Side-chain changes in a minibinder against an archaeal DUF424 protein

The target is a DUF424 domain-containing protein from Archaea: MSWFFIKLHTSPNGVVLAVCDAELLGKTIEAEDGLKLEVSEKFYGGEKVDEEELIRLLSEASFSNLLGEKAVKIAIDNGFAHPNSVISFGGVPHLIIMHL

The starting design is a 74-residue minibinder: MKRKSVVLRFPKVKKPDVKARALALTLEQMGLDVESVEVDEDKREVRITFREEVENIEIEKYNSNGTASFRLKL

Predicted complex (target, then binder):
């Protein structure tokens, strides 16, 4: 059974559902060009959910930021995003989804 | 090529200003320093301006059923 952390950011600066594979929380990922991605509790550290709940949340979210192989695969397999939009950030899949 | 801003076409989306700011927040989480986000509703365009010039930045949009997803190139 796979677990995910999710956090909904609802502020005047935007609405984002932040999602990461649970094992990634607290890590720092570095890309080849020196950019760093902190998998911080401030951005990703919310509720812990399973795959079924993640799928429901992704279907409802207006904008999602997903980090991790398992979360990204679920989004692609369920048709929420085009596979060509997946990038590898320091070896970790990352995906940005906007609901139209 | 160094750029201080990127411009994206946002076709028919609900609440384009909110979604543009959500994209900017995501870029900030990825380590880019966003200075401003401007929405031109007449042109269906969003301009995101960075505090520093960024080498070779591009954002590609891909459509799926009811969603768009974004590929960030740096």

The site centers on the target strand running from H94 to H99. The binder's fifth strand pairs with it through backbone hydrogen bonds and also reaches the target's F80 to I87 segment. The binder's first helix lies across the target's V16, F63 and I96, extending toward F43 and Y44. All structures and binding outcomes described here come from computation, not measurement.

Step 1 is R71H, in the binder's fifth strand. R71 hydrogen-bonds to the target backbone at N84 and V86 and rests against S85 and I87. The change is classed as strongly affinity-reducing in the prediction and is dropped. H71 keeps these contacts except the bond to V86, and the binder's L74 leaves target L35. Histidine probably lacks the reach to bridge both backbone sites.

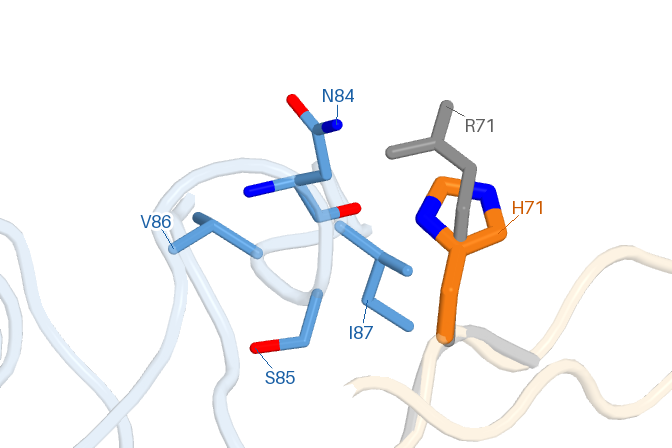
R71H beside target N84, S85, V86 and I87, with the old side chain gray, the new one orange and target residues blue. In every panel, a dashed line is a polar contact in that particular model; the discussion ignores those that don't recur across predictions.

Step 2, R21K, changes a helix residue that touches target N13. Predicted binding is essentially unchanged, and R21 stays. Lysine, also long and positive, keeps the N13 contact. The binder's L74 again leaves target L35, suggesting that this contact matters little alone.

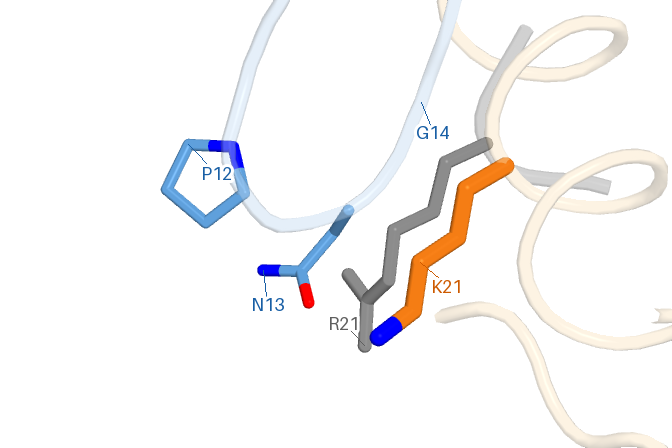
R21K near target P12, N13 and G14.

Step 3 is F70Q. The binder's F70 pairs its backbone with target I96 and lays its ring against I96 and M98. The change is expected to weaken binding sharply and is rejected. The variant cannot be placed reliably on the target, plausibly because a polar amide is a poor substitute for a ring on this hydrophobic patch.

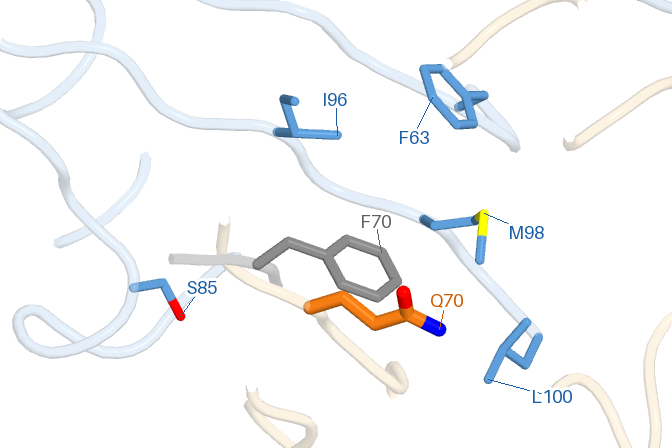
F70Q with target F63, I96 and M98.

Step 4, L32H, alters a binder loop residue that touches target L35. The modelled complex is weaker, so L32 stays. H32 makes no consistent contact. The binder's L72 gains target I96, but its M30 loses target F89, its S64 loses a bond to target H82, and its L74 leaves target L35. A nonpolar partner for L35 may help seat the wider interface.

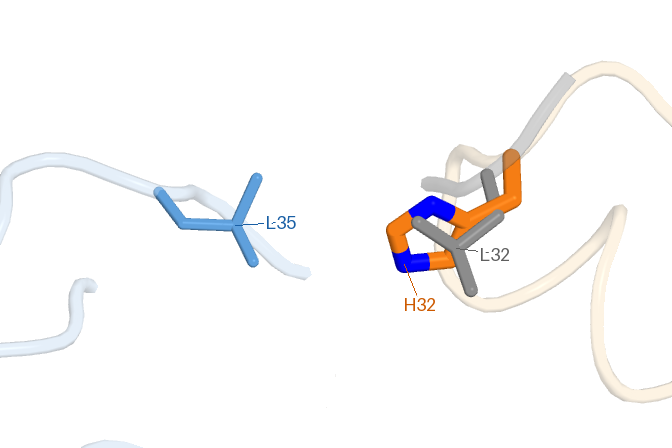
L32H beside target L35.

Step 5 is Q29I, in the helix. Q29 touches target L37, F43 and Y44 and hydrogen-bonds to Y44 and N65. The binder bearing Q29I is predicted to underperform the running best and is set aside. I29 retains only F43, and the likely cost is that its side chain cannot form hydrogen bonds.

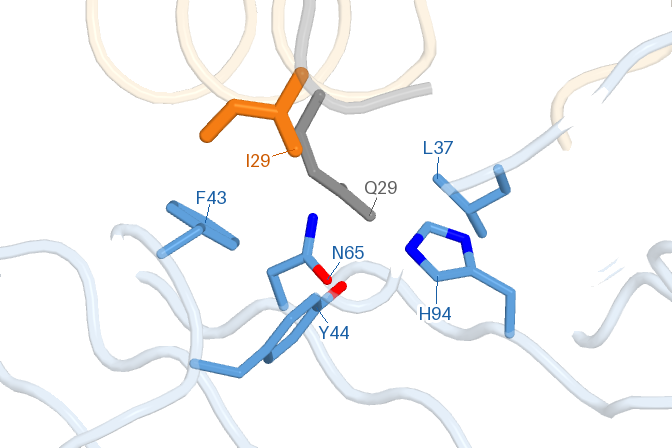
Q29I among target L37, F43, Y44 and N65.

Step 6, Q29N, replaces the same glutamine, with its bonds to target Y44 and N65. The prediction classes it as affinity-enhancing, and it becomes the running best. N29 touches target F43 and bonds to Y44, while the binder's T26 gains contact with target N65. The shorter amide may let the helix settle more snugly while remaining polar, though the contacts alone do not establish this.

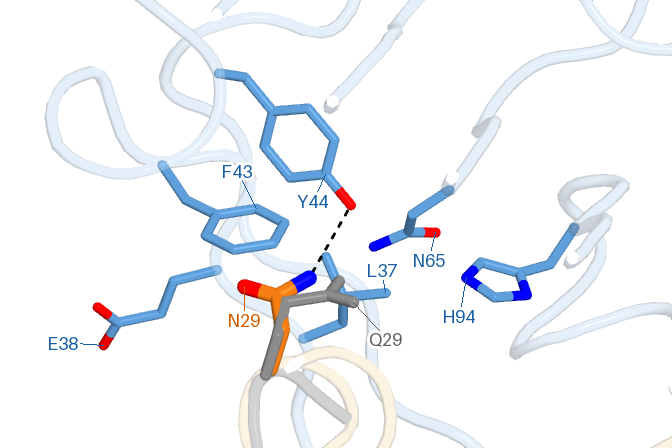
Q29N among target L37, F43, Y44 and N65.

Step 7 is T26K, at a helix residue that lies against target N65 and I96. With this change in the running best, predicted binding is greatly weakened, and T26 stays. No dependable bound arrangement emerges. A long, charged side chain probably cannot fit between helix and target here.

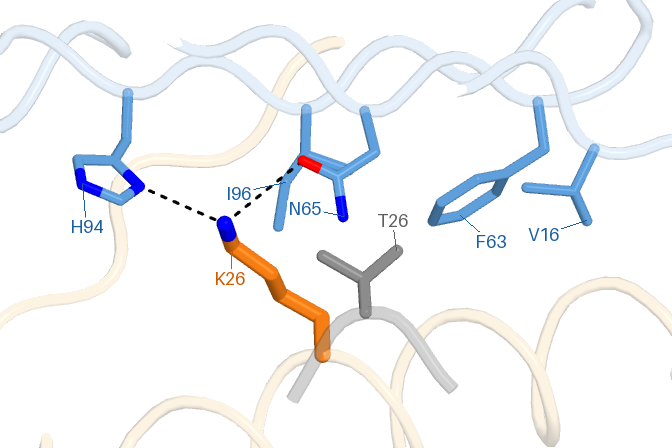
T26K facing target F63, N65 and I96.

Step 8, F10V, changes a binder loop residue that rests on target M98. It is expected to weaken binding and is dropped. V10 has no lasting hold on the target, and the binder also loses contact with target F89 and L35. Valine appears too short to cover M98.

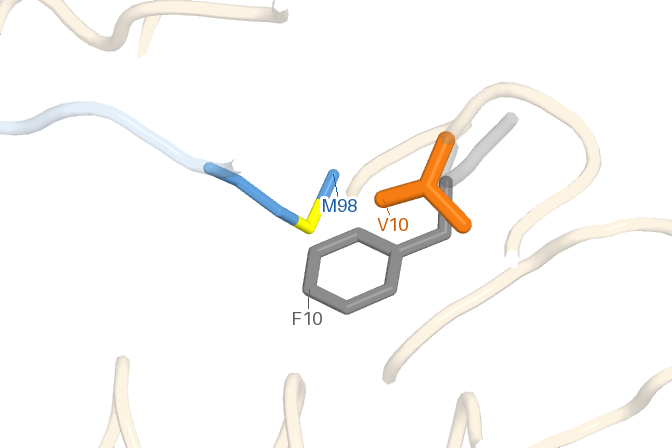
F10V beside target M98.

Step 9 is S69Q, in the fifth strand. S69 touches target A81 and hydrogen-bonds to S85 and the H82 backbone. The computed complex is much weaker, so S69 stays. Q69 keeps A81 and the H82 bond but touches S85 without bonding. Elsewhere the binder gains contacts with target H9, I96 and L100 and loses others with L35, F89 and M98. The larger side chain seems to shift the binder out of its fit.

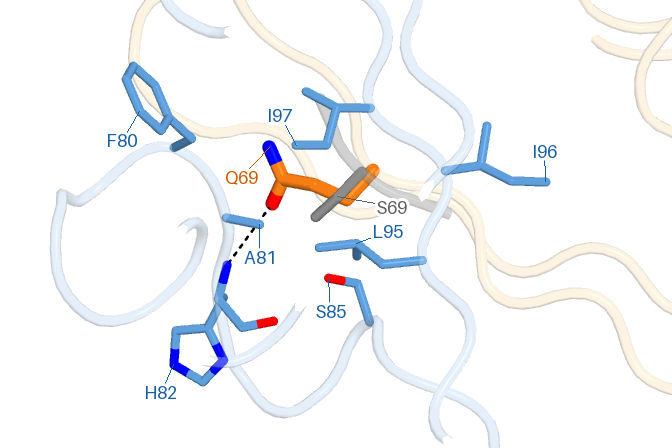
S69Q with target A81, H82 and S85.

Step 10, L23F, changes a helix residue that touches target F63 and I96 in the running best. The variant is predicted to perform like the running best and is not adopted. F23 meets the same residues, suggesting that either hydrophobic side chain serves.

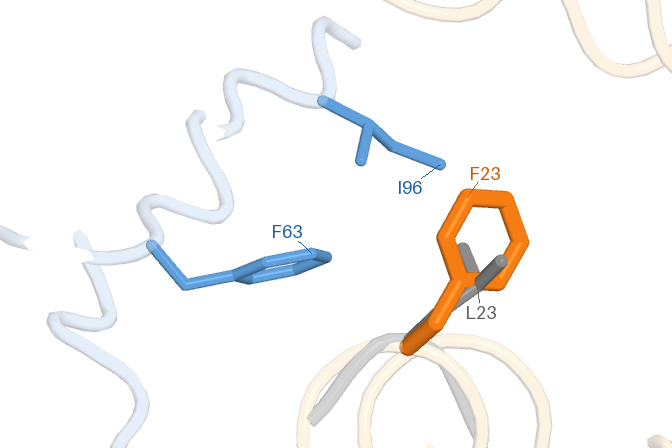
L23F beside target F63 and I96.

Step 11 is A68V, in the fifth strand, where A68 pairs with target M98 through the backbone alone. The change is classed as affinity-enhancing in the prediction and joins Q29N in the running best. V68 keeps the pairing and reaches target L100, while the binder's F70 gains target F63. Valine favors strand conformations and adds nonpolar surface, and both may contribute.

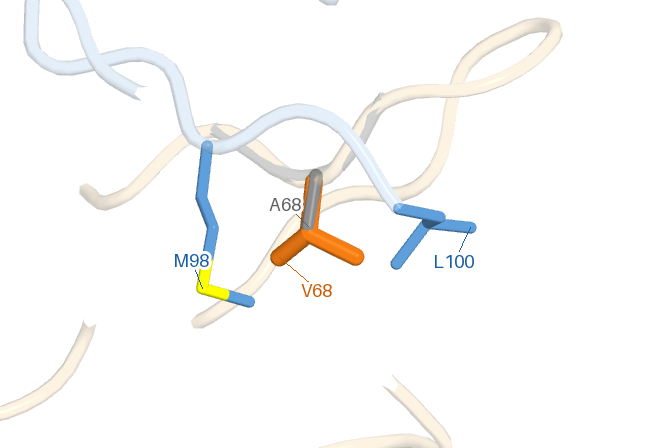
A68V beside target M98 and L100.

Step 12 is N29F. In the current running best, N29 touches target F43 and Y44 and hydrogen-bonds to Y44 and N65. Predicted binding is greatly weakened, and N29 stays. F29 touches only F43, and the binder's L32 and L74 both leave target L35. As with isoleucine, the hydrogen bonds vanish, and the ring's bulk may add to the cost.

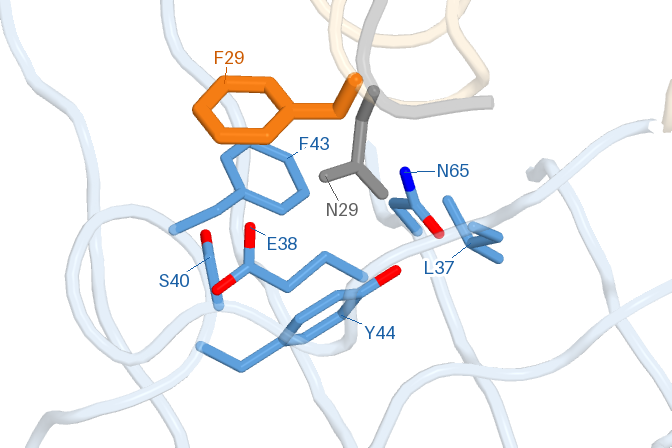
N29F among target F43, Y44 and N65.

Step 13, T26F, returns to the threonine against target N65 and I96. It is expected to weaken binding severely and is rejected. The modelling finds no convincing placement for this variant. Since an uncharged ring fares as poorly as lysine, size is the likely shared problem.

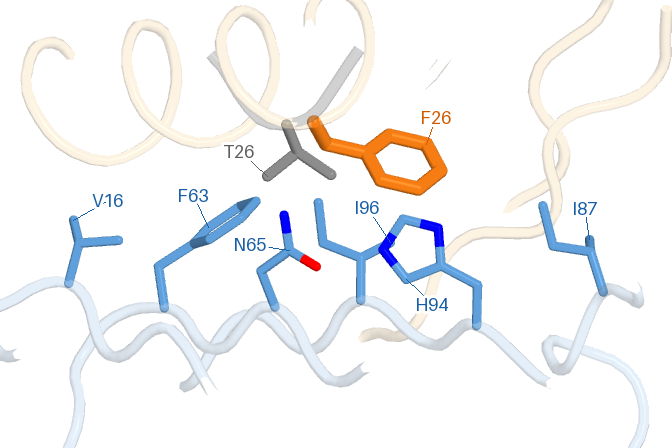
T26F facing target F63, N65 and I96.

Step 14 is V18D, at a helix residue touching target G14 and V15. The modelled complex is about as tight as before, and V18 stays. D18 only grazes these residues, so the position probably contributes little and is exposed enough to accept a charge.

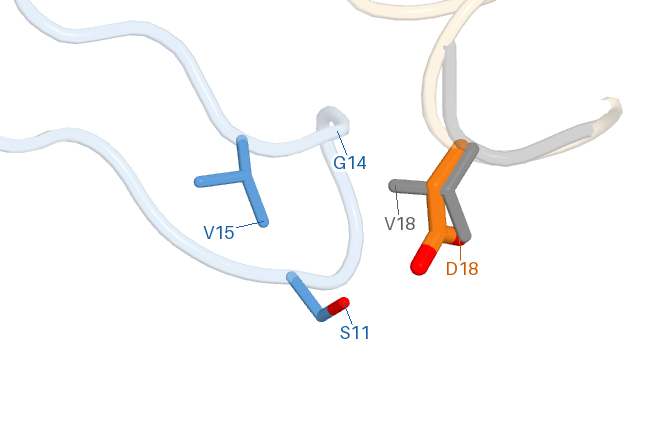
V18D near target G14 and V15.

Step 15, A22N, changes a helix residue that sits against target F63. The binder bearing it is predicted to fall far below the running best and is discarded. N22 keeps F63, adds target V16 and bonds to the V15 backbone, while the binder's L23 gains target I96 and its N29 loses some contact with target Y44. The added contacts do not explain the drop, but a larger polar group may crowd this nonpolar spot.

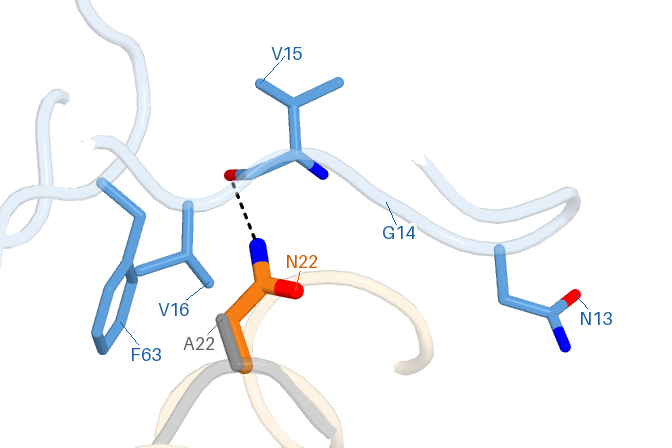
A22N with target V15, V16 and F63.

Step 16 is T26S, again at the threonine touching target N65 and I96. The prediction classes it as affinity-neutral, and T26 stays. S26 keeps I96 and hydrogen-bonds to N65. Beside the lysine and phenylalanine results, this supports a size limit at position 26.

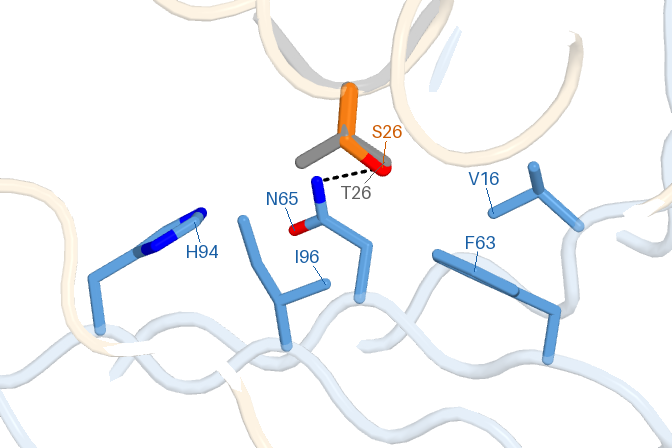
T26S facing target F63, N65 and I96.

The best design overall carries Q29N and A68V. It has a confidently modelled interface and is predicted to bind far better than the starting design: MKRKSVVLRFPKVKKPDVKARALALTLENMGLDVESVEVDEDKREVRITFREEVENIEIEKYNSNGTVSFRLKL

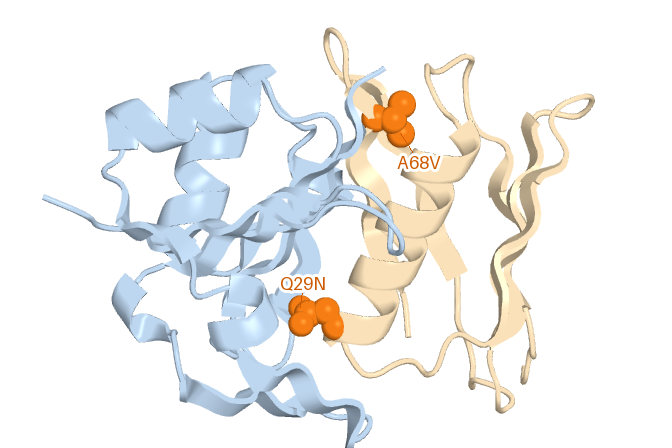
The final complex, with the target pale blue, the binder pale orange and the side chains that differ from the start as orange spheres.

Against this target, the predictions favor a binder strand paired with target I96 and M98 and a helix seated closely alongside. On the strand, they favor valine at 68 to reach target L100, a small serine at 69 to bond with target H82 and S85, phenylalanine at 70 over the hydrophobic patch, and arginine at 71 to span the target's N84 and V86 backbone. On the helix, they favor alanine at 22, threonine or serine at 26, and a short amide at 29 for target Y44 and N65. In the binder's loops, F10 and L32 suit target M98 and L35.

Binder positions 18, 21 and 23 tolerate the changes tried. The predictions disfavor larger side chains at 22, 26 and 69, hydrophobic ones at 29, polar ones at 32 and 70, and shorter ones at 10 and 71.